Student: The target is UPF0102 protein ENQ61_04885 from Chloroflexota: MANTKSTKHTPNKHHTGQRGETAAAAYLQANGYTIVGMNWRCKVGEIDIIARAADGLYVFVEVRTRESIDTAFESVTPHKREKMIRAAYAYADIHPDADENWRIDVIAVVLTLDQPIIQHVQDALDW

The starting nanobody, numbered sequentially along its chain, is: EVQLVESGGGLVQPGGSLRLSCAASGRTSGIQAMGWFRQAPGQEREFVALILWELGITDYSDSAKGRFTISRDNAKNTVYLQMNSLKPEDTGVYFCAAKVNDGDVTSYWGQGTQVTVSS

Computed backbone of the complex, before any changes:
Amino acid sequence: MANTKSTKHTPNKHHTGQRGETAAAAYLQANGYTIVGMNWRCKVGEIDIIARAADGLYVFVEVRTRESIDTAFESVTPHKREKMIRAAYAYADIHPDADENWRIDVIAVVLTLDQPIIQHVQDALDW
Amino acid sequence: EVQLVESGGGLVQPGGSLRLSCAASGRTSGIQAMGWFRQAPGQEREFVALILWELGITDYSDSAKGRFTISRDNAKNTVYLQMNSLKPEDTGVYFCAAKVNDGDVTSYWGQGTQVTVSS
């Protein structure tokens, strides 16, 4: 009658991404940030983590997760960068405390069997 | 304060190769990322490649993918850009940049090195 389909395929990106975001959130909390929200979406984009620094600055975090240090890192296309910035403005439009009071950070996460390896790059899109 | 000095630019024919270097000096302990940007006359500066310093994770613009390779030597605080299969549209001044956290996060820029790809 019904056959259970195999779920074997390349690494599950949804599960990997959730684990990466969890690790990044824990890192931020351990480093004095307050988590305000996660996986915030609007019509033009999304924000993986919304945090506040101790001084009240909103920090919008793009989380990039890999399951091996040797795995190729996916590039941020010009379209993706634009969507991240537009999502930041959309958030600030409905949260006055964030207006002109935010930055975008990138947190790279390499998942291991033990502890995740994390690198945090602050203000990653404004060079 | 951090100083960045680029080298390796020059004139090359289409299809040729160049290797750019950028050495960081000064208070370099807080380097989070280094990268390359370029600017052609009359154009806005555009992203080419970056490398996250601790993990060595790289990112490239669409125009650089498959032709350019960024790498680093942590001991020398130096970043490299290997540019292969160069095209006339790659012509421009190439700037090295660093994101440095020394209490506050600051971007530092080199003076630039000219790359010219011409027949």

Tutor: Every complex here is modeled, so structures and binding outcomes are predictions rather than measurements.

Student: What do Leu52Pro and Glu54Pro do in the nanobody's CDR2?

Tutor: Leu52 touches target Val121, and Glu54 makes a backbone hydrogen bond to target Gln119. The mutant underperforms the starting design in silico, with no reliable pose. Proline lacks a backbone NH and may distort the loop.

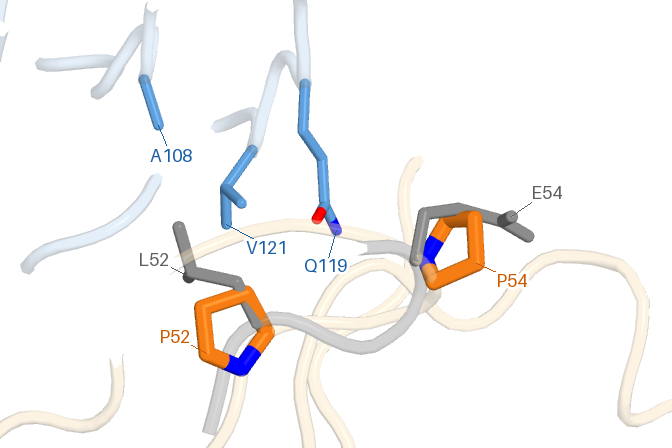
Leu52Pro and Glu54Pro on the earlier pose near target Gln119 and Val121, with old side chains gray, new ones orange and target residues blue. In every panel, a dashed line is a polar contact in that particular model; the text follows the consensus of the predictions, so the two can differ.

Student: And Val105Ile with Ser107Thr, in CDR3?

Tutor: Val105 rests on target Gln122, Ser107 on target Trp127. This scores below the start, which remains our reference. The pose is uncertain, leaving the cause unclear.

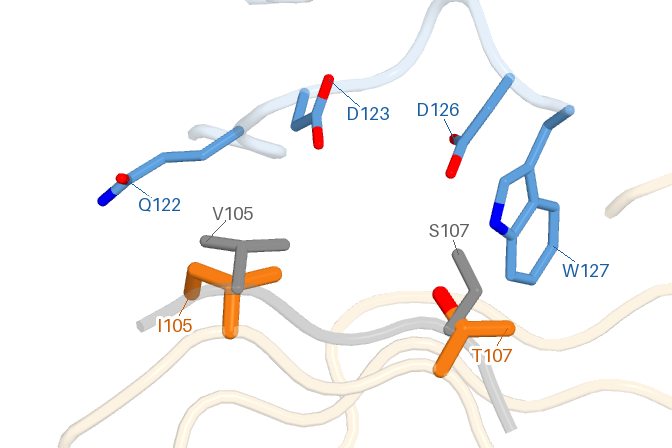
Val105Ile and Ser107Thr near target Gln122 and Trp127.

Student: What about Asp59Glu with Ser107Arg?

Tutor: Asp59, in CDR2, forms a salt bridge with target Arg64 and contacts Ser75 and Val76; Ser107 meets target Trp127. Predicted binding is weaker, without a dependable pose. The longer side chains may fit poorly.

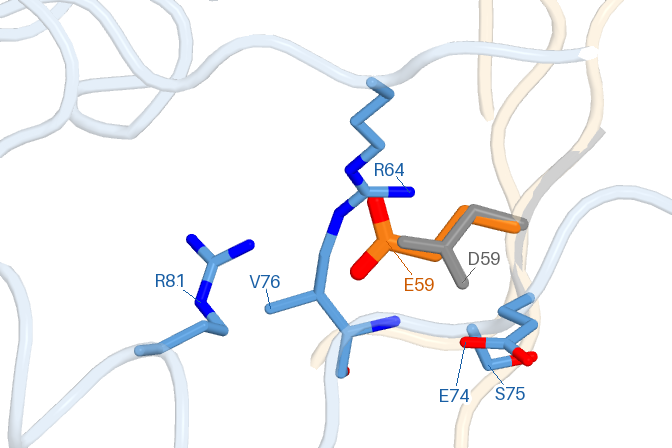
Asp59Glu on the earlier pose, near target Arg64, Ser75 and Val76.

Student: Suppose Asp59Glu comes with Leu52Asn?

Tutor: That alters the contacts with target Arg64 and Val121. The mutant scores far below the reference. No pose is trustworthy, but polar asparagine may suit valine's greasy surface badly.

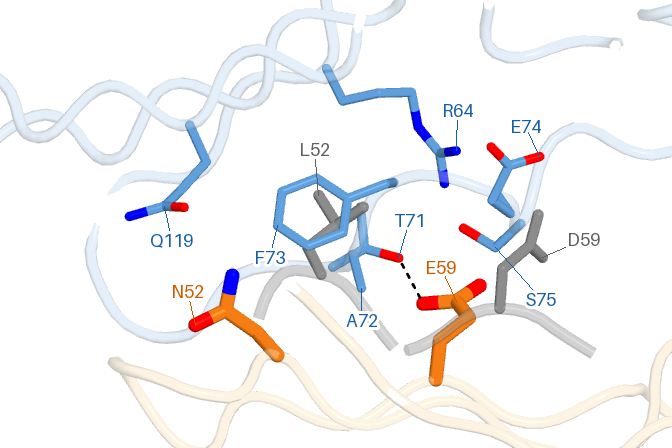
Asp59Glu and Leu52Asn with target Arg64, Ser75 and Gln119.

Student: How about Glu54Asp with Asp59Thr?

Tutor: These residues hold target Gln119 and Arg64, respectively. The pair outperforms in silico and becomes the reference. Asp54 keeps the backbone bond, while Thr59 loses the salt bridge but still touches target Ser75. The nanobody's Thr58 gains a backbone bond to target Phe73, which may help compensate.

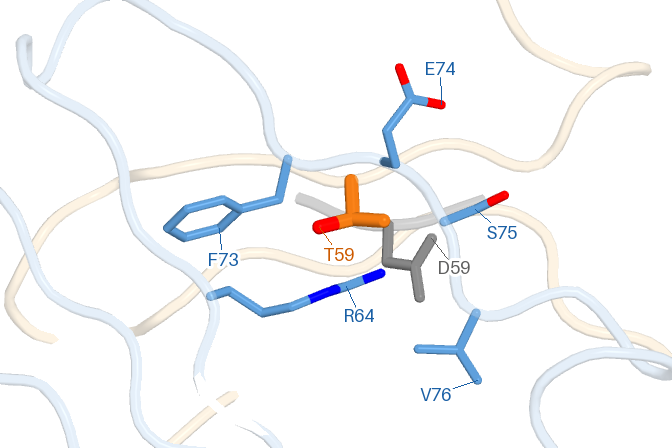
Asp59Thr near target Arg64, Phe73 and Ser75.

Student: Next, Ile57Phe with Thr59Asp?

Tutor: CDR2's Ile57 lies against target Ile69 and Phe73, and Thr59 against target Ser75. This mutant is predicted to bind more tightly, so both mutations carry forward. The pose shifts, and Phe57 spreads across target Arg64, Thr65, Arg66, Ala108 and Val110, while Asp59 only grazes the target. The ring plausibly helps by covering small hydrophobic residues and the arginines' nonpolar stems.

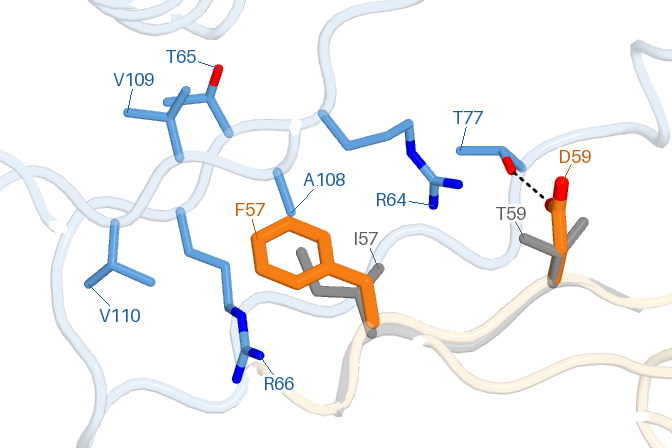
Ile57Phe and Thr59Asp near target Arg64, Arg66 and Val110, with the old binder laid onto the new pose.

Student: What of Asp59Leu with Ala97Thr?

Tutor: Asp59 brushes target Arg64, Thr77 and Pro78; CDR3's Ala97 sits against target Trp127. The mutant underperforms badly in silico. Leu59 reaches target Val76, but Thr97 hardly meets Trp127, and the nanobody's Ala33 loses it. Perhaps the tryptophan needs the room alanine leaves.

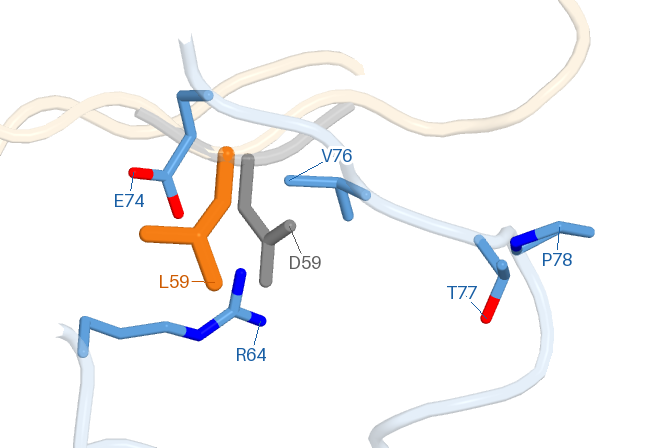
Asp59Leu near target Arg64, Val76 and Pro78.

Student: And Phe57Leu with Ser107Thr?

Tutor: Phe57 covers the target's Arg64 to Val110 patch, and Ser107 adjoins target Trp127. This scores far below the reference. In a shifted pose, Leu57 trades that patch for target Phe73, and Thr107 only skims Trp127. Both sites seem to loosen.

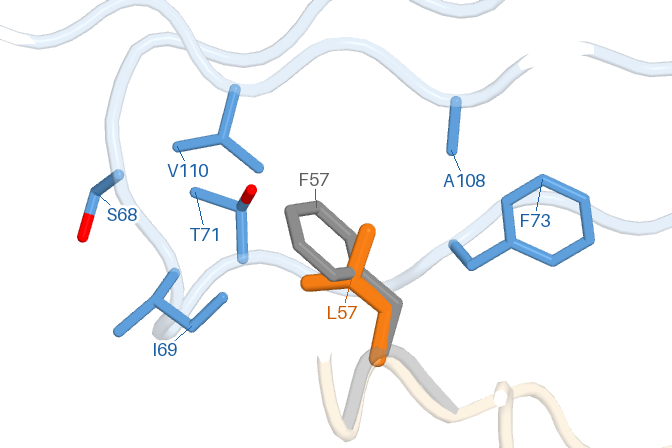
Phe57Leu near target Phe73, Ala108 and Val110, with the old binder laid onto the new pose.

Student: What happens with Asp54Glu and Leu55Ile?

Tutor: Both backbones bond to target Gln119; Leu55 also bonds to target Arg66 and nestles against Ala108, Val110 and Ile117. The prediction is weaker binding. Glu54 retains its contacts, but Ile55 keeps only packing against Gln119. Branching nearer the backbone probably fits this hydrophobic surface less well.

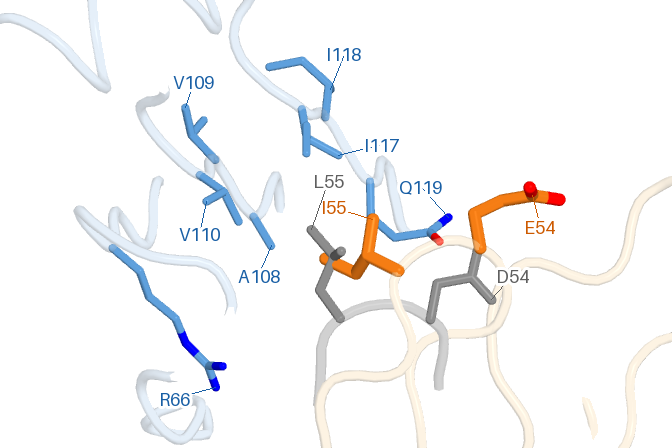
Leu55Ile and Asp54Glu near target Val110, Ile117 and Gln119.

Student: What about two tyrosines, Gln32Tyr and Leu52Tyr?

Tutor: CDR1's Gln32 makes a backbone bond to target Gln119 and touches Val121, both of which Leu52 lightly contacts. The mutant scores far lower, and its placement is uncertain. Two rings may crowd this strand.

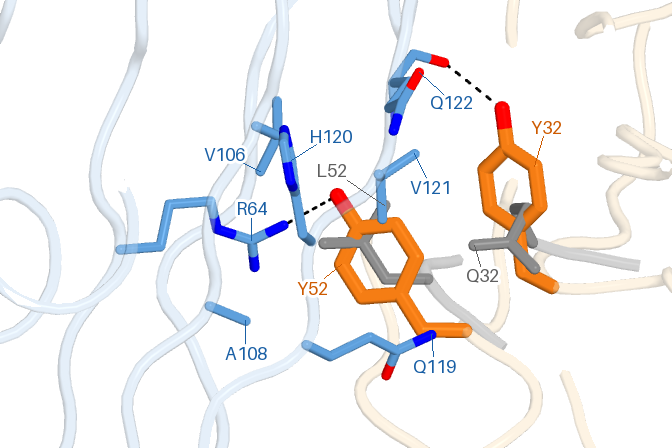
Gln32Tyr and Leu52Tyr near target Gln119 and Val121.

Student: And Asp54Phe with Lys99Gln?

Tutor: Asp54 holds target Gln119. CDR3's Lys99 bonds to the backbone of target Asp123 and Asp126 and touches Ala124 and Trp127. The mutant is predicted to bind much more weakly. Phe54 preserves its contacts, but Gln99 loses Asp126 and Ala124. Lysine's reach and positive charge likely suit this acidic tail.

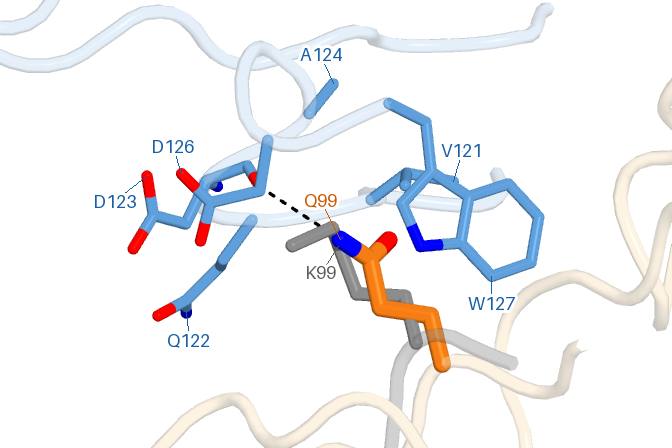
Lys99Gln near target Asp123, Asp126 and Trp127.

Student: How does Phe57Leu fare with Asp104Lys?

Tutor: Phe57 has its broad patch, whereas CDR3's Asp104 has no lasting contact. The pair underperforms by a wide margin in silico. The pose moves, Leu57 touches only target Ile69, and Lys104 finds no steady partner, suggesting the missing ring matters.

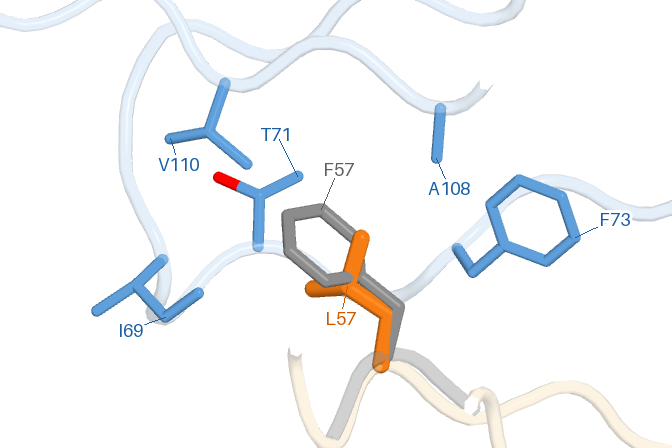
Phe57Leu near target Ile69, Ala108 and Val110, with the old binder laid onto the new pose.

Student: And Phe57Glu with Val105Asn?

Tutor: Phe57's patch includes two target arginines, and Val105 leans on target Gln122. The result is far below the reference. Glu57 forms a salt bridge with Arg64 and Asn105 hydrogen-bonds to Gln122, but these apparently cannot replace the lost packing.

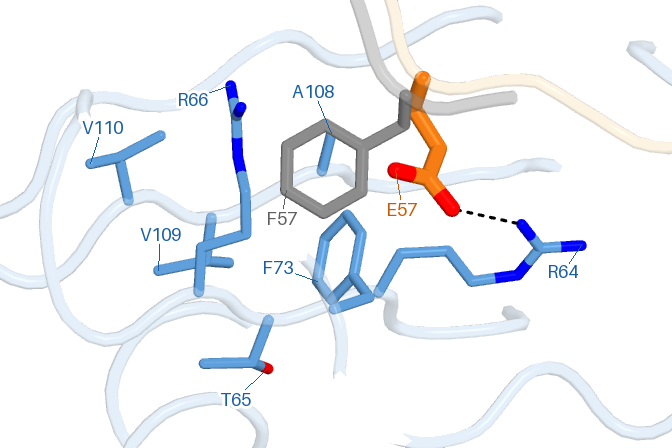
Phe57Glu near target Arg64, Arg66 and Phe73.

Student: What if the ring changes places, with Leu52Phe and Phe57Val?

Tutor: Leu52 skims target Val106, Ala108, Gln119 and Val121, near Phe57's patch. Predicted binding is much weaker. Phe52 presses against all four in a shifted pose, but Val57 touches only target Arg66 and Phe73, and the nanobody's Leu55 loses target Val110. A ring at 52 seems no substitute.

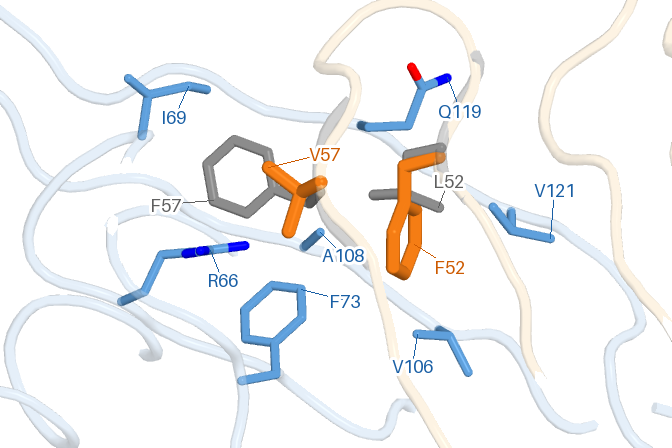
Phe57Val and Leu52Phe near target Arg66, Phe73 and Val121, with the old binder laid onto the new pose.

Student: What about Gly30Ser with Leu50Tyr?

Tutor: Neither CDR1's Gly30 nor CDR2's Leu50 touches the target consistently. This mutant scores above the reference and replaces it. Ser30 still makes no steady contact, while Tyr50 reaches target Leu125 and Trp127. The added hydrophobic packing is the likelier cause, though neither mutation appears alone.

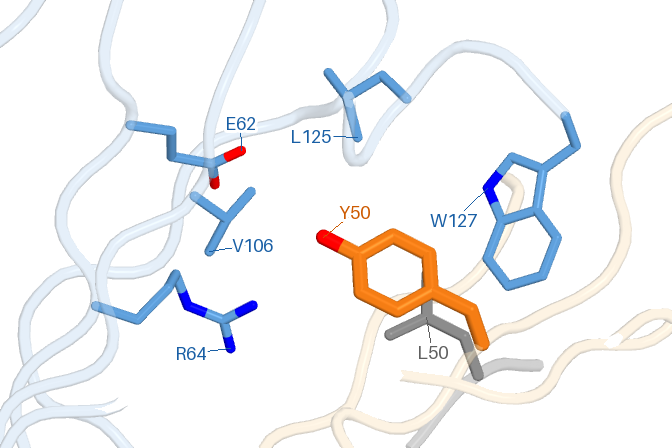
Leu50Tyr near target Leu125 and Trp127.

Student: And Gly35Thr with Thr58Met?

Tutor: CDR1's Gly35 just brushes target Trp127, and Thr58's backbone bonds to target Arg64. The mutant underperforms heavily in silico. Met58 keeps that bond. Thr35 now contacts Trp127, but the nanobody's Ala33 and Tyr50 lose it, so threonine may push the tryptophan aside.

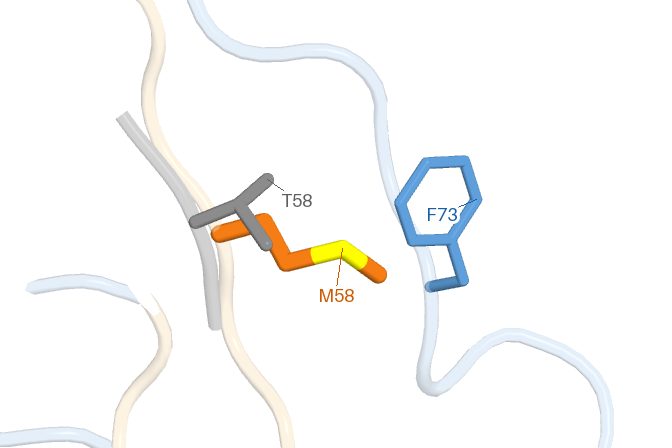
Thr58Met with target Phe73.

Student: What do Ala33Val and Phe57Leu do together?

Tutor: CDR1's Ala33 touches target Trp127, and Phe57 covers its usual patch. They are predicted to weaken binding. Val33 keeps Trp127, but Leu57 loses target Thr65, Arg66 and Val110, again suggesting that leucine covers too little.

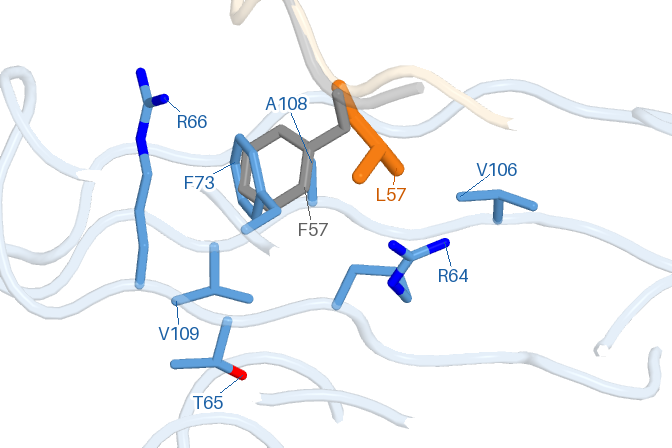
Phe57Leu near target Arg64, Phe73 and Ala108.

Student: And Leu52Phe with Leu55Trp?

Tutor: Leu52 touches target Val121, while Leu55 fits against target Ala108, Val110, Ile117, Ile118 and Gln119. The mutant scores far below the reference, with no credible pose. The larger rings may overfill the space.

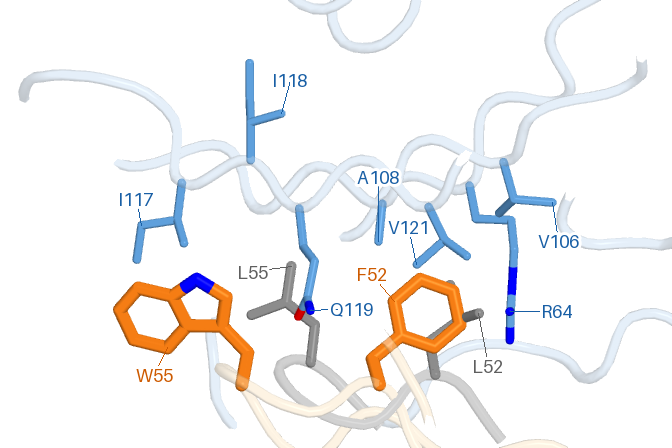
Leu55Trp and Leu52Phe near target Ala108, Ile117 and Val121.

Student: Which design comes out best?

Tutor: The one carrying Gly30Ser, Leu50Tyr, Glu54Asp and Ile57Phe, with position 59 back at aspartate. It scores far above the start, and its modeled interface is confident: EVQLVESGGGLVQPGGSLRLSCAASGRTSSIQAMGWFRQAPGQEREFVAYILWDLGFTDYSDSAKGRFTISRDNAKNTVYLQMNSLKPEDTGVYFCAAKVNDGDVTSYWGQGTQVTVSS

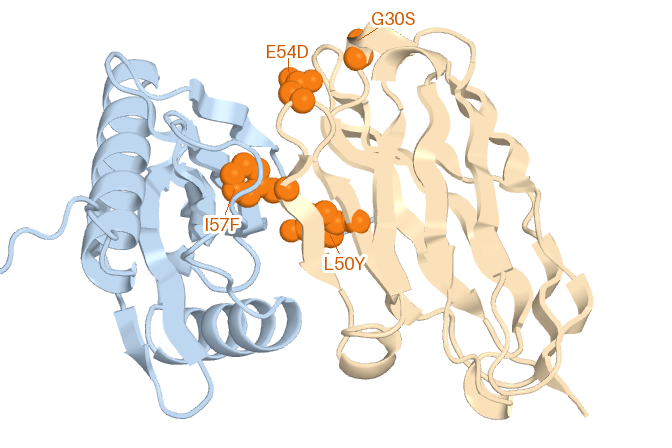
The final complex, target pale blue and nanobody pale orange, with side chains that differ from the start as orange spheres.

Student: So what does this target want from a binder?

Tutor: The predictions favor covering two areas. On the target's strands, they favor aromatic Phe57 over Arg64, Arg66, Ala108 and Val110, Leu55 against Val110 and Ile117, and Leu52 beside Val121. Backbone bonds from the nanobody's Gln32, Asp54, Leu55 and Thr58 secure this area.

At the target's tail, they favor enclosing Trp127 with the nanobody's aromatic Phe37, Tyr50 and Trp109, leaving room with small residues at 33, 35, 97 and 107. Long, positive Lys99 suits the neighboring aspartates.

They disfavor prolines at 52 and 54, bulky rings at 52 and 55, and trading Phe57 for a smaller or charged residue, even to gain a salt bridge. Because the mutations come in pairs, each single-position preference remains an inference.